The starting design is a 118-residue nanobody that sits against the loops and strands of a Streptomyces S1 motif domain-containing protein, using both its CDRs and its framework.

Target sequence: MVNYEWDAVKQEFPFGAEVAGAVERVASFGIFISIEGVRRYGALADVAGMHKRDDDDSVLIWPEVGESITGVVVGHSEHNQQLKLHLT

Starting design: QVKLEESGGGLVQAGGSLRLSCAASGRDVSNYSRGWFRQTPGKERELVAAILGPEGTIHYADSVKGRFTISRDNAKSTVYLQMNSLKPEDTAVYYCAAGDYSSPEDYWGPGTQVTVSS

Folding the sequences together gives this model.
């Protein structure tokens, strides 16, 4: 299936691109992110791409819904048309 | 709906080993992230190990790297946590969890106690 809108998102946000957005939902293994300026497509930062606490690097920092975040693109998930991010 | 059940917890001496199992039923979870959290009284639940998404990328908390191994058997819808070189600080209730890679649906097991005596 050809999806020109998804192709345009991938072109704007290739691997290594910087993304700004907000936490839309927090789940067990990551966070779902609404992308600034993009309405139909979102992003995921899984636990491998999340920040660790300064005082205990075994403990992840779980942001709150609505919190502003930045990240870099580490993948494009074609199955569900989703960016994969590591938080910066 | 997905139902998760843990097994394999118990009492073990420091330096010993345990293997936890987490069986899933109710729907196909082969594309889900699966893994283990643990919690001690008065503390927040912490991630221990995960198999992330359909790609199966494995992530460990730094405190368990080199001692714990997560694996999965999709034919049995089961995830395992092999825990070696156990320490008293590994004592906790261990919960398995499953989350859909494309949505924020979360499922949790009832938990299994692991107690490591010195």

Binder residues S33, F37, L47, A50, L52 and A97 surround target F29, while binder D106 hydrogen-bonds to the neighbouring target S28. Numbering is sequential along each chain and follows no antibody scheme. All structures and binding effects here are computed predictions, not experimental measurements. Each round modifies the baseline, the best design so far.

## Round 1: S33->I + A50->V

Binder S33 and A50 both lie against target F29. With these substitutions, binding is predicted to be far poorer, and the baseline stays. No reliable complex emerges. The two branched side chains together may crowd the ring, but neither can be blamed alone.

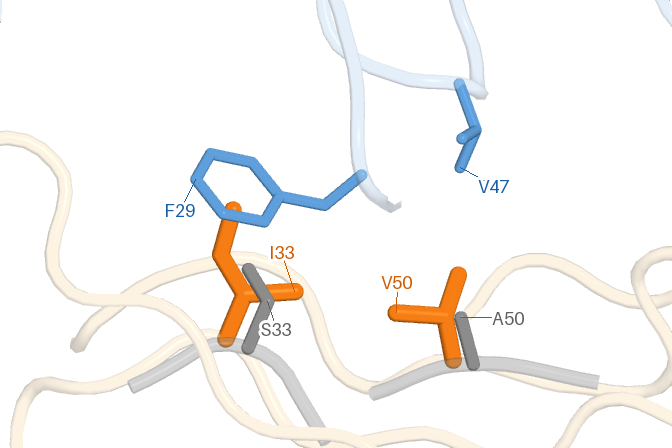
S33->I + A50->V near target F29 and V47, with old side chains gray, new ones orange and target residues blue. Only one of the repeated predictions is pictured each time, with dashes for its possible hydrogen bonds; some don't hold up in repeat predictions, and the text doesn't count them.

## Round 2: S103->W

Binder S103, in CDR3, only grazes target F32. The computed call is no real difference, so serine stays. Tryptophan finds no lasting contact, suggesting that its bulk goes unused.

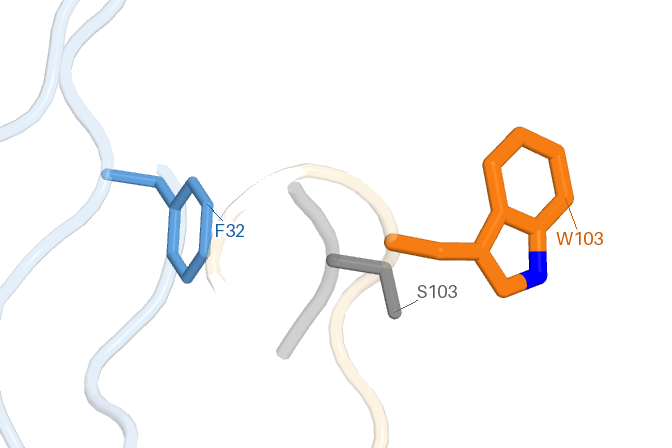
S103->W near target F32.

## Round 3: L52->M

Binder L52, in CDR2, rests on target F29, D46 and V47. Methionine is predicted to reduce affinity and is dropped. It keeps the latter two contacts but loses the ring, which branched leucine may fit better. Contacts also shift elsewhere, leaving the cause uncertain.

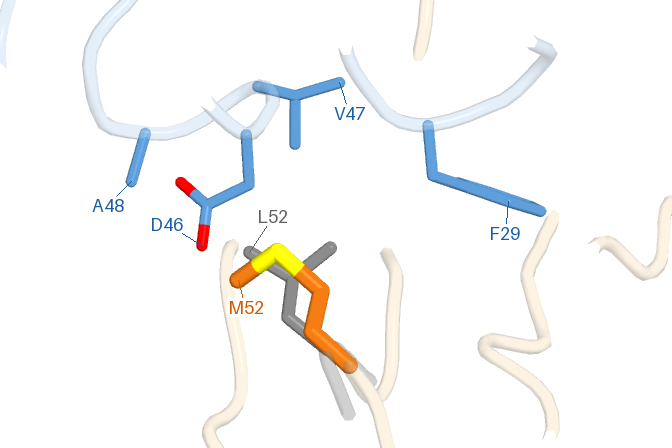
L52->M near target F29, D46, V47 and A48.

## Round 4: L52->A + S103->G

This pair trims the same leucine and the serine beside target F32. The resulting binder is expected to engage far less tightly than the baseline, and is set aside. It cannot be placed with confidence; lost packing, a more flexible CDR3, or both could be responsible.

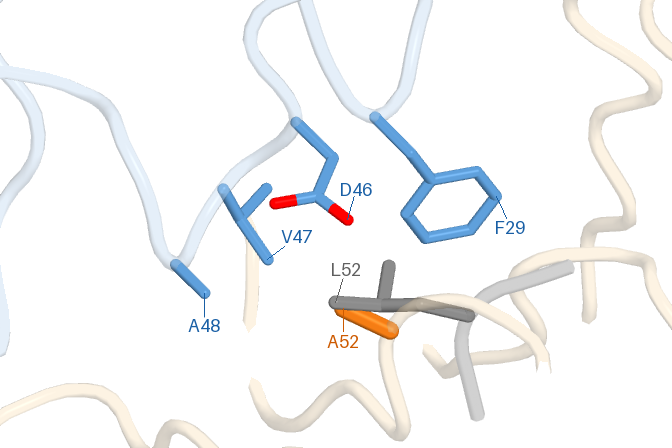
L52->A near target F29, D46, V47 and A48.

## Round 5: P104->Y

Binder P104, in CDR3, leans on target R25 and F32. With tyrosine, the modelled association is favored, and this becomes the baseline. Y104 keeps both contacts, hydrogen-bonds to target E24 and makes a backbone hydrogen bond with R25. Nearby, binder S102 now hydrogen-bonds to target N80. Longer reach and the backbone NH that proline lacks may both help.

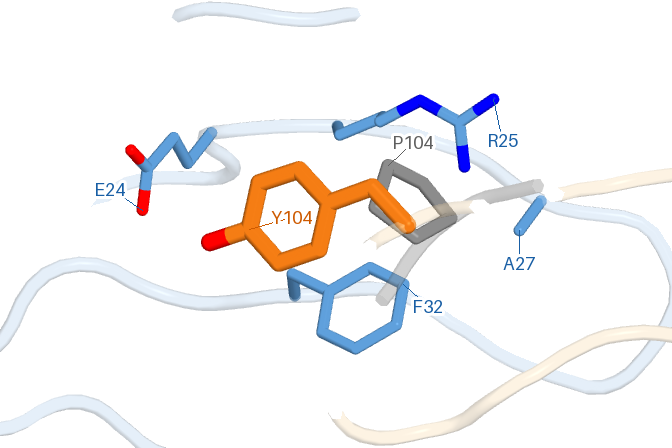
P104->Y near target E24, R25, A27 and F32.

## Round 6: S33->I + G35->V

In CDR1, binder S33 contacts target F29, while G35 hardly reaches it. Computationally, this variant binds better than the baseline, and both substitutions are carried forward.

I33 and V35 now press against the ring, taking over from binder F37, L47 and A50, and L47 gains a backbone-to-backbone hydrogen bond with target S58. The pair probably forms a better hydrophobic pocket, though their separate contributions are unknown. S33->I also appears in round 1, so its companion substitution evidently matters.

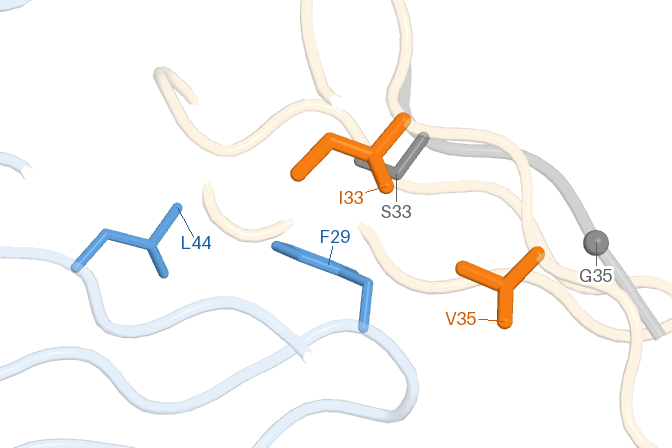
S33->I + G35->V near target F29 and L44.

## Round 7: A97->W + D106->E

In CDR3, binder A97 brushes target S28, while D106 covers target A27, S28 and F29 and hydrogen-bonds to the serine's side chain and backbone. If both are replaced, binding is expected to be much poorer, so neither change is kept. No dependable pose is found, perhaps because tryptophan is too large to sit beside this loop.

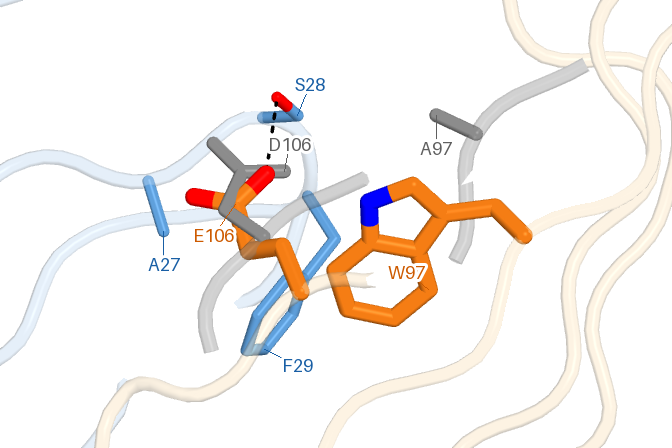
A97->W + D106->E near target A27, S28 and F29.

## Round 8: E105->Y

Binder E105, in CDR3, makes only glancing contact with target F29. The predicted call is far worse, and glutamate stays. Tyrosine is just as peripheral, and binder L47 loses its packing against target S58. These small differences do not explain so large an effect.

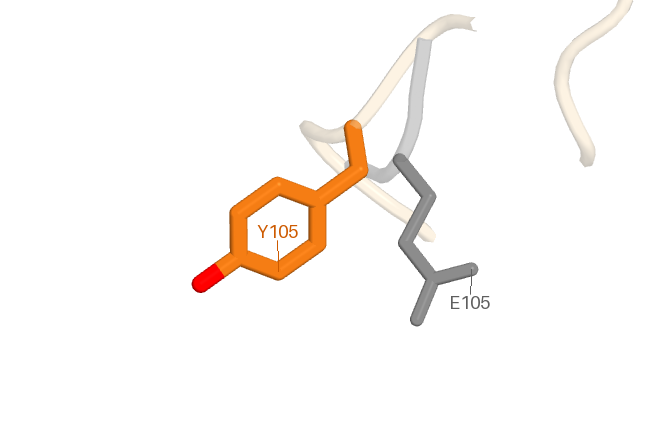
E105->Y, with no target residue close enough to draw.

## Round 9: L52->A

In the current baseline, binder L52 packs only against target D46. Alanine is predicted to reduce affinity and is not adopted. It makes no steady contact, and a new hydrogen bond from binder Y101 to target D46 apparently fails to compensate. Together with methionine's result, this suggests that leucine's shape matters.

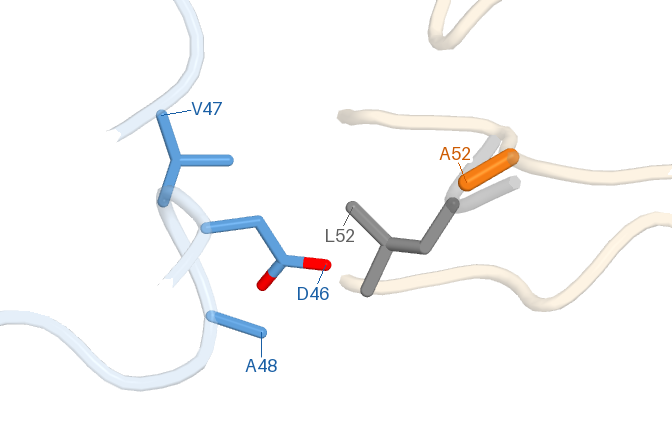
L52->A near target D46, V47 and A48.

## Round 10: I33->Y + A97->H

Binder I33 lies on target F29, and A97 skims target S28. In the model, this variant engages less tightly, leaving the baseline unchanged. Yet Y33 hydrogen-bonds to target D46 and K84, and H97 meets target S28 and F29. Binder V35 and F37 lose their contacts with that loop, so the added bulk may disturb a better arrangement.

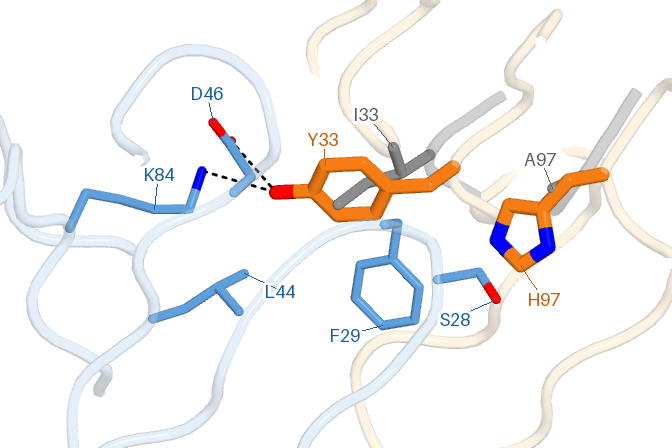
I33->Y + A97->H near target S28, F29, L44, D46 and K84.

## Round 11: I33->Y

Here only the isoleucine against target F29 changes. Predicted association is on par with the baseline, so I33 remains. Tyrosine keeps the ring contact and adds target L44, but packing lost elsewhere may offset this. The comparison implicates A97->H, alone or combined with tyrosine, in round 10's decline.

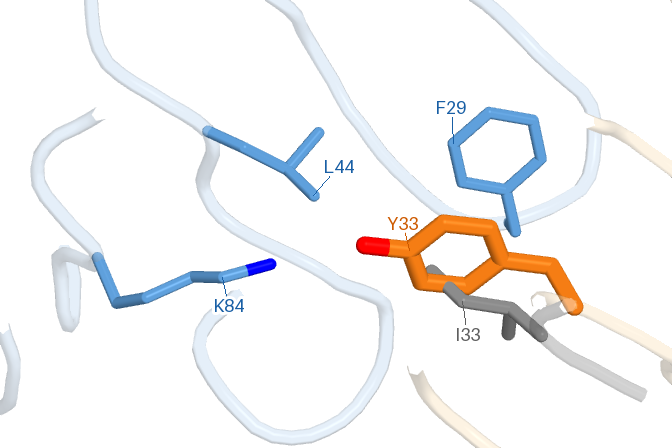
I33->Y near target F29, L44 and K84.

## Round 12: D106->H

Binder D106 holds target S28 through side-chain and backbone hydrogen bonds. Computationally, the histidine variant binds far less favorably and is discarded. It has no trustworthy pose; an imidazole ring probably cannot reproduce the carboxylate's bonding geometry.

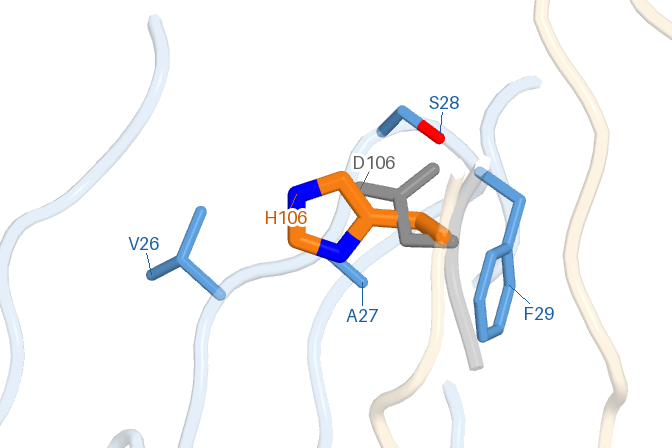
D106->H near target V26, A27, S28 and F29.

## Round 13: Y104->R

Binder Y104 rests against target R25 and F32. Arginine is predicted to roughly preserve affinity, and tyrosine stays. R104 retains that packing, makes a backbone hydrogen bond with R25 and forms a salt bridge with target E24. Either long side chain with a polar tip seems to suit this site.

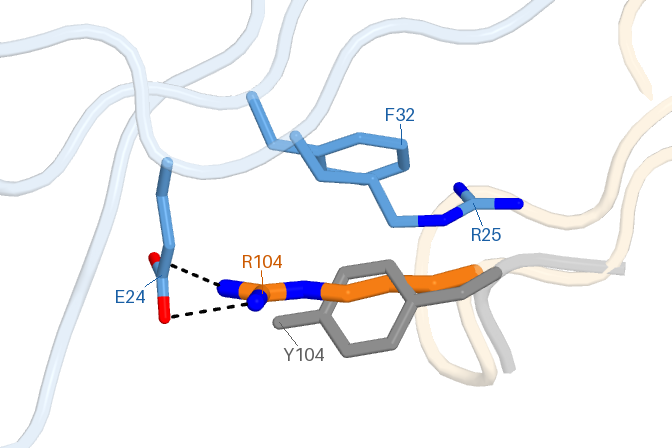
Y104->R near target E24, R25 and F32.

## Round 14: G99->T

Binder G99, in CDR3, scarcely contacts target F29. The threonine variant is expected to engage much less tightly, so glycine is retained. No convincing complex is obtained. The position may lack room for a side chain, or need backbone angles that glycine adopts most easily.

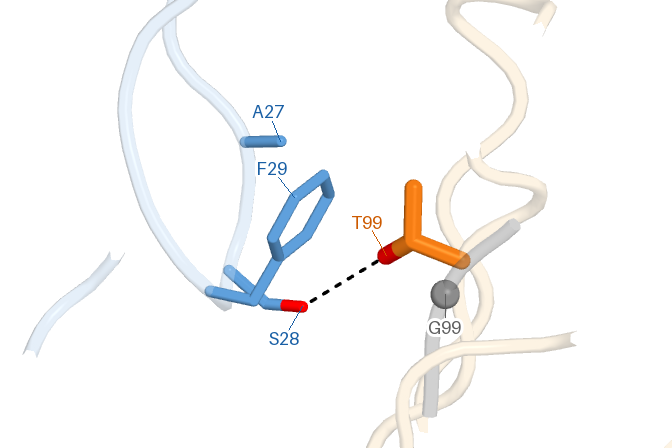
G99->T near target A27, S28 and F29.

## Round 15: Y101->E

Binder Y101, in CDR3, spreads over target F29, L44, H79 and N80. With glutamate, the computed association is favored, giving a new baseline. E101 still touches H79, and adds a backbone hydrogen bond with target Q82 and a salt bridge with target K84. These polar interactions appear to outweigh the lost aromatic packing.

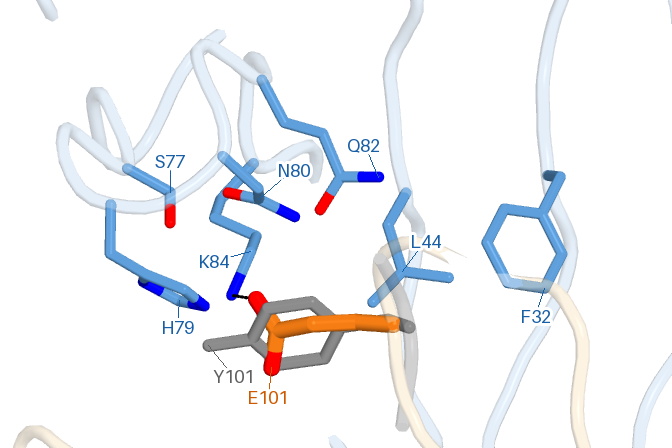
Y101->E near target L44, H79, N80, Q82 and K84.

## Round 16: D106->E

The binder aspartate bonded to target S28 is lengthened by one methylene. Computationally, this variant binds comparably to the baseline, so D106 stays. Glutamate reproduces its contacts, suggesting that the carboxylate matters more than the length. This also points to A97->W, alone or in combination, as the problem in round 7.

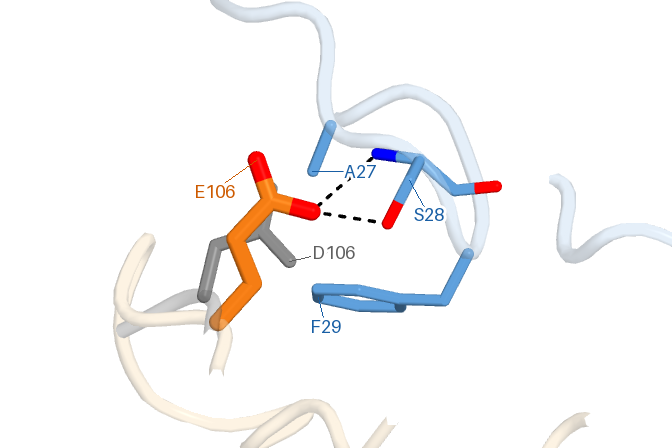
D106->E near target A27, S28 and F29.

## The final design

The best design carries S33->I + G35->V + Y101->E + P104->Y. Its interface is confidently modelled, and it is predicted to bind far better than the starting design.

Final sequence: QVKLEESGGGLVQAGGSLRLSCAASGRDVSNYIRVWFRQTPGKERELVAAILGPEGTIHYADSVKGRFTISRDNAKSTVYLQMNSLKPEDTAVYYCAAGDESSYEDYWGPGTQVTVSS

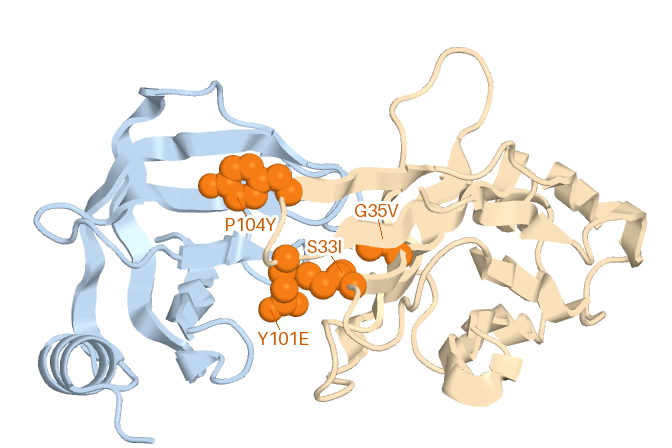
The final complex, with the target pale blue, the binder pale orange and side chains that differ from the start as orange spheres.

The predictions favor a binder that grips the target's S28–F29 loop, with hydrophobic side chains at binder positions 33 and 35 against the ring and a carboxylate at 106 bonded to the serine. Around this core, they favor glutamate at 101 facing target K84, tyrosine or arginine at 104 reaching target E24, and leucine at 52 against target D46.

They argue for keeping binder G99 and E105, and for avoiding histidine at 106 and alanine or methionine at 52. Bulky residues at 97 and valine at 50 also look unfavorable, although that evidence comes only from paired substitutions.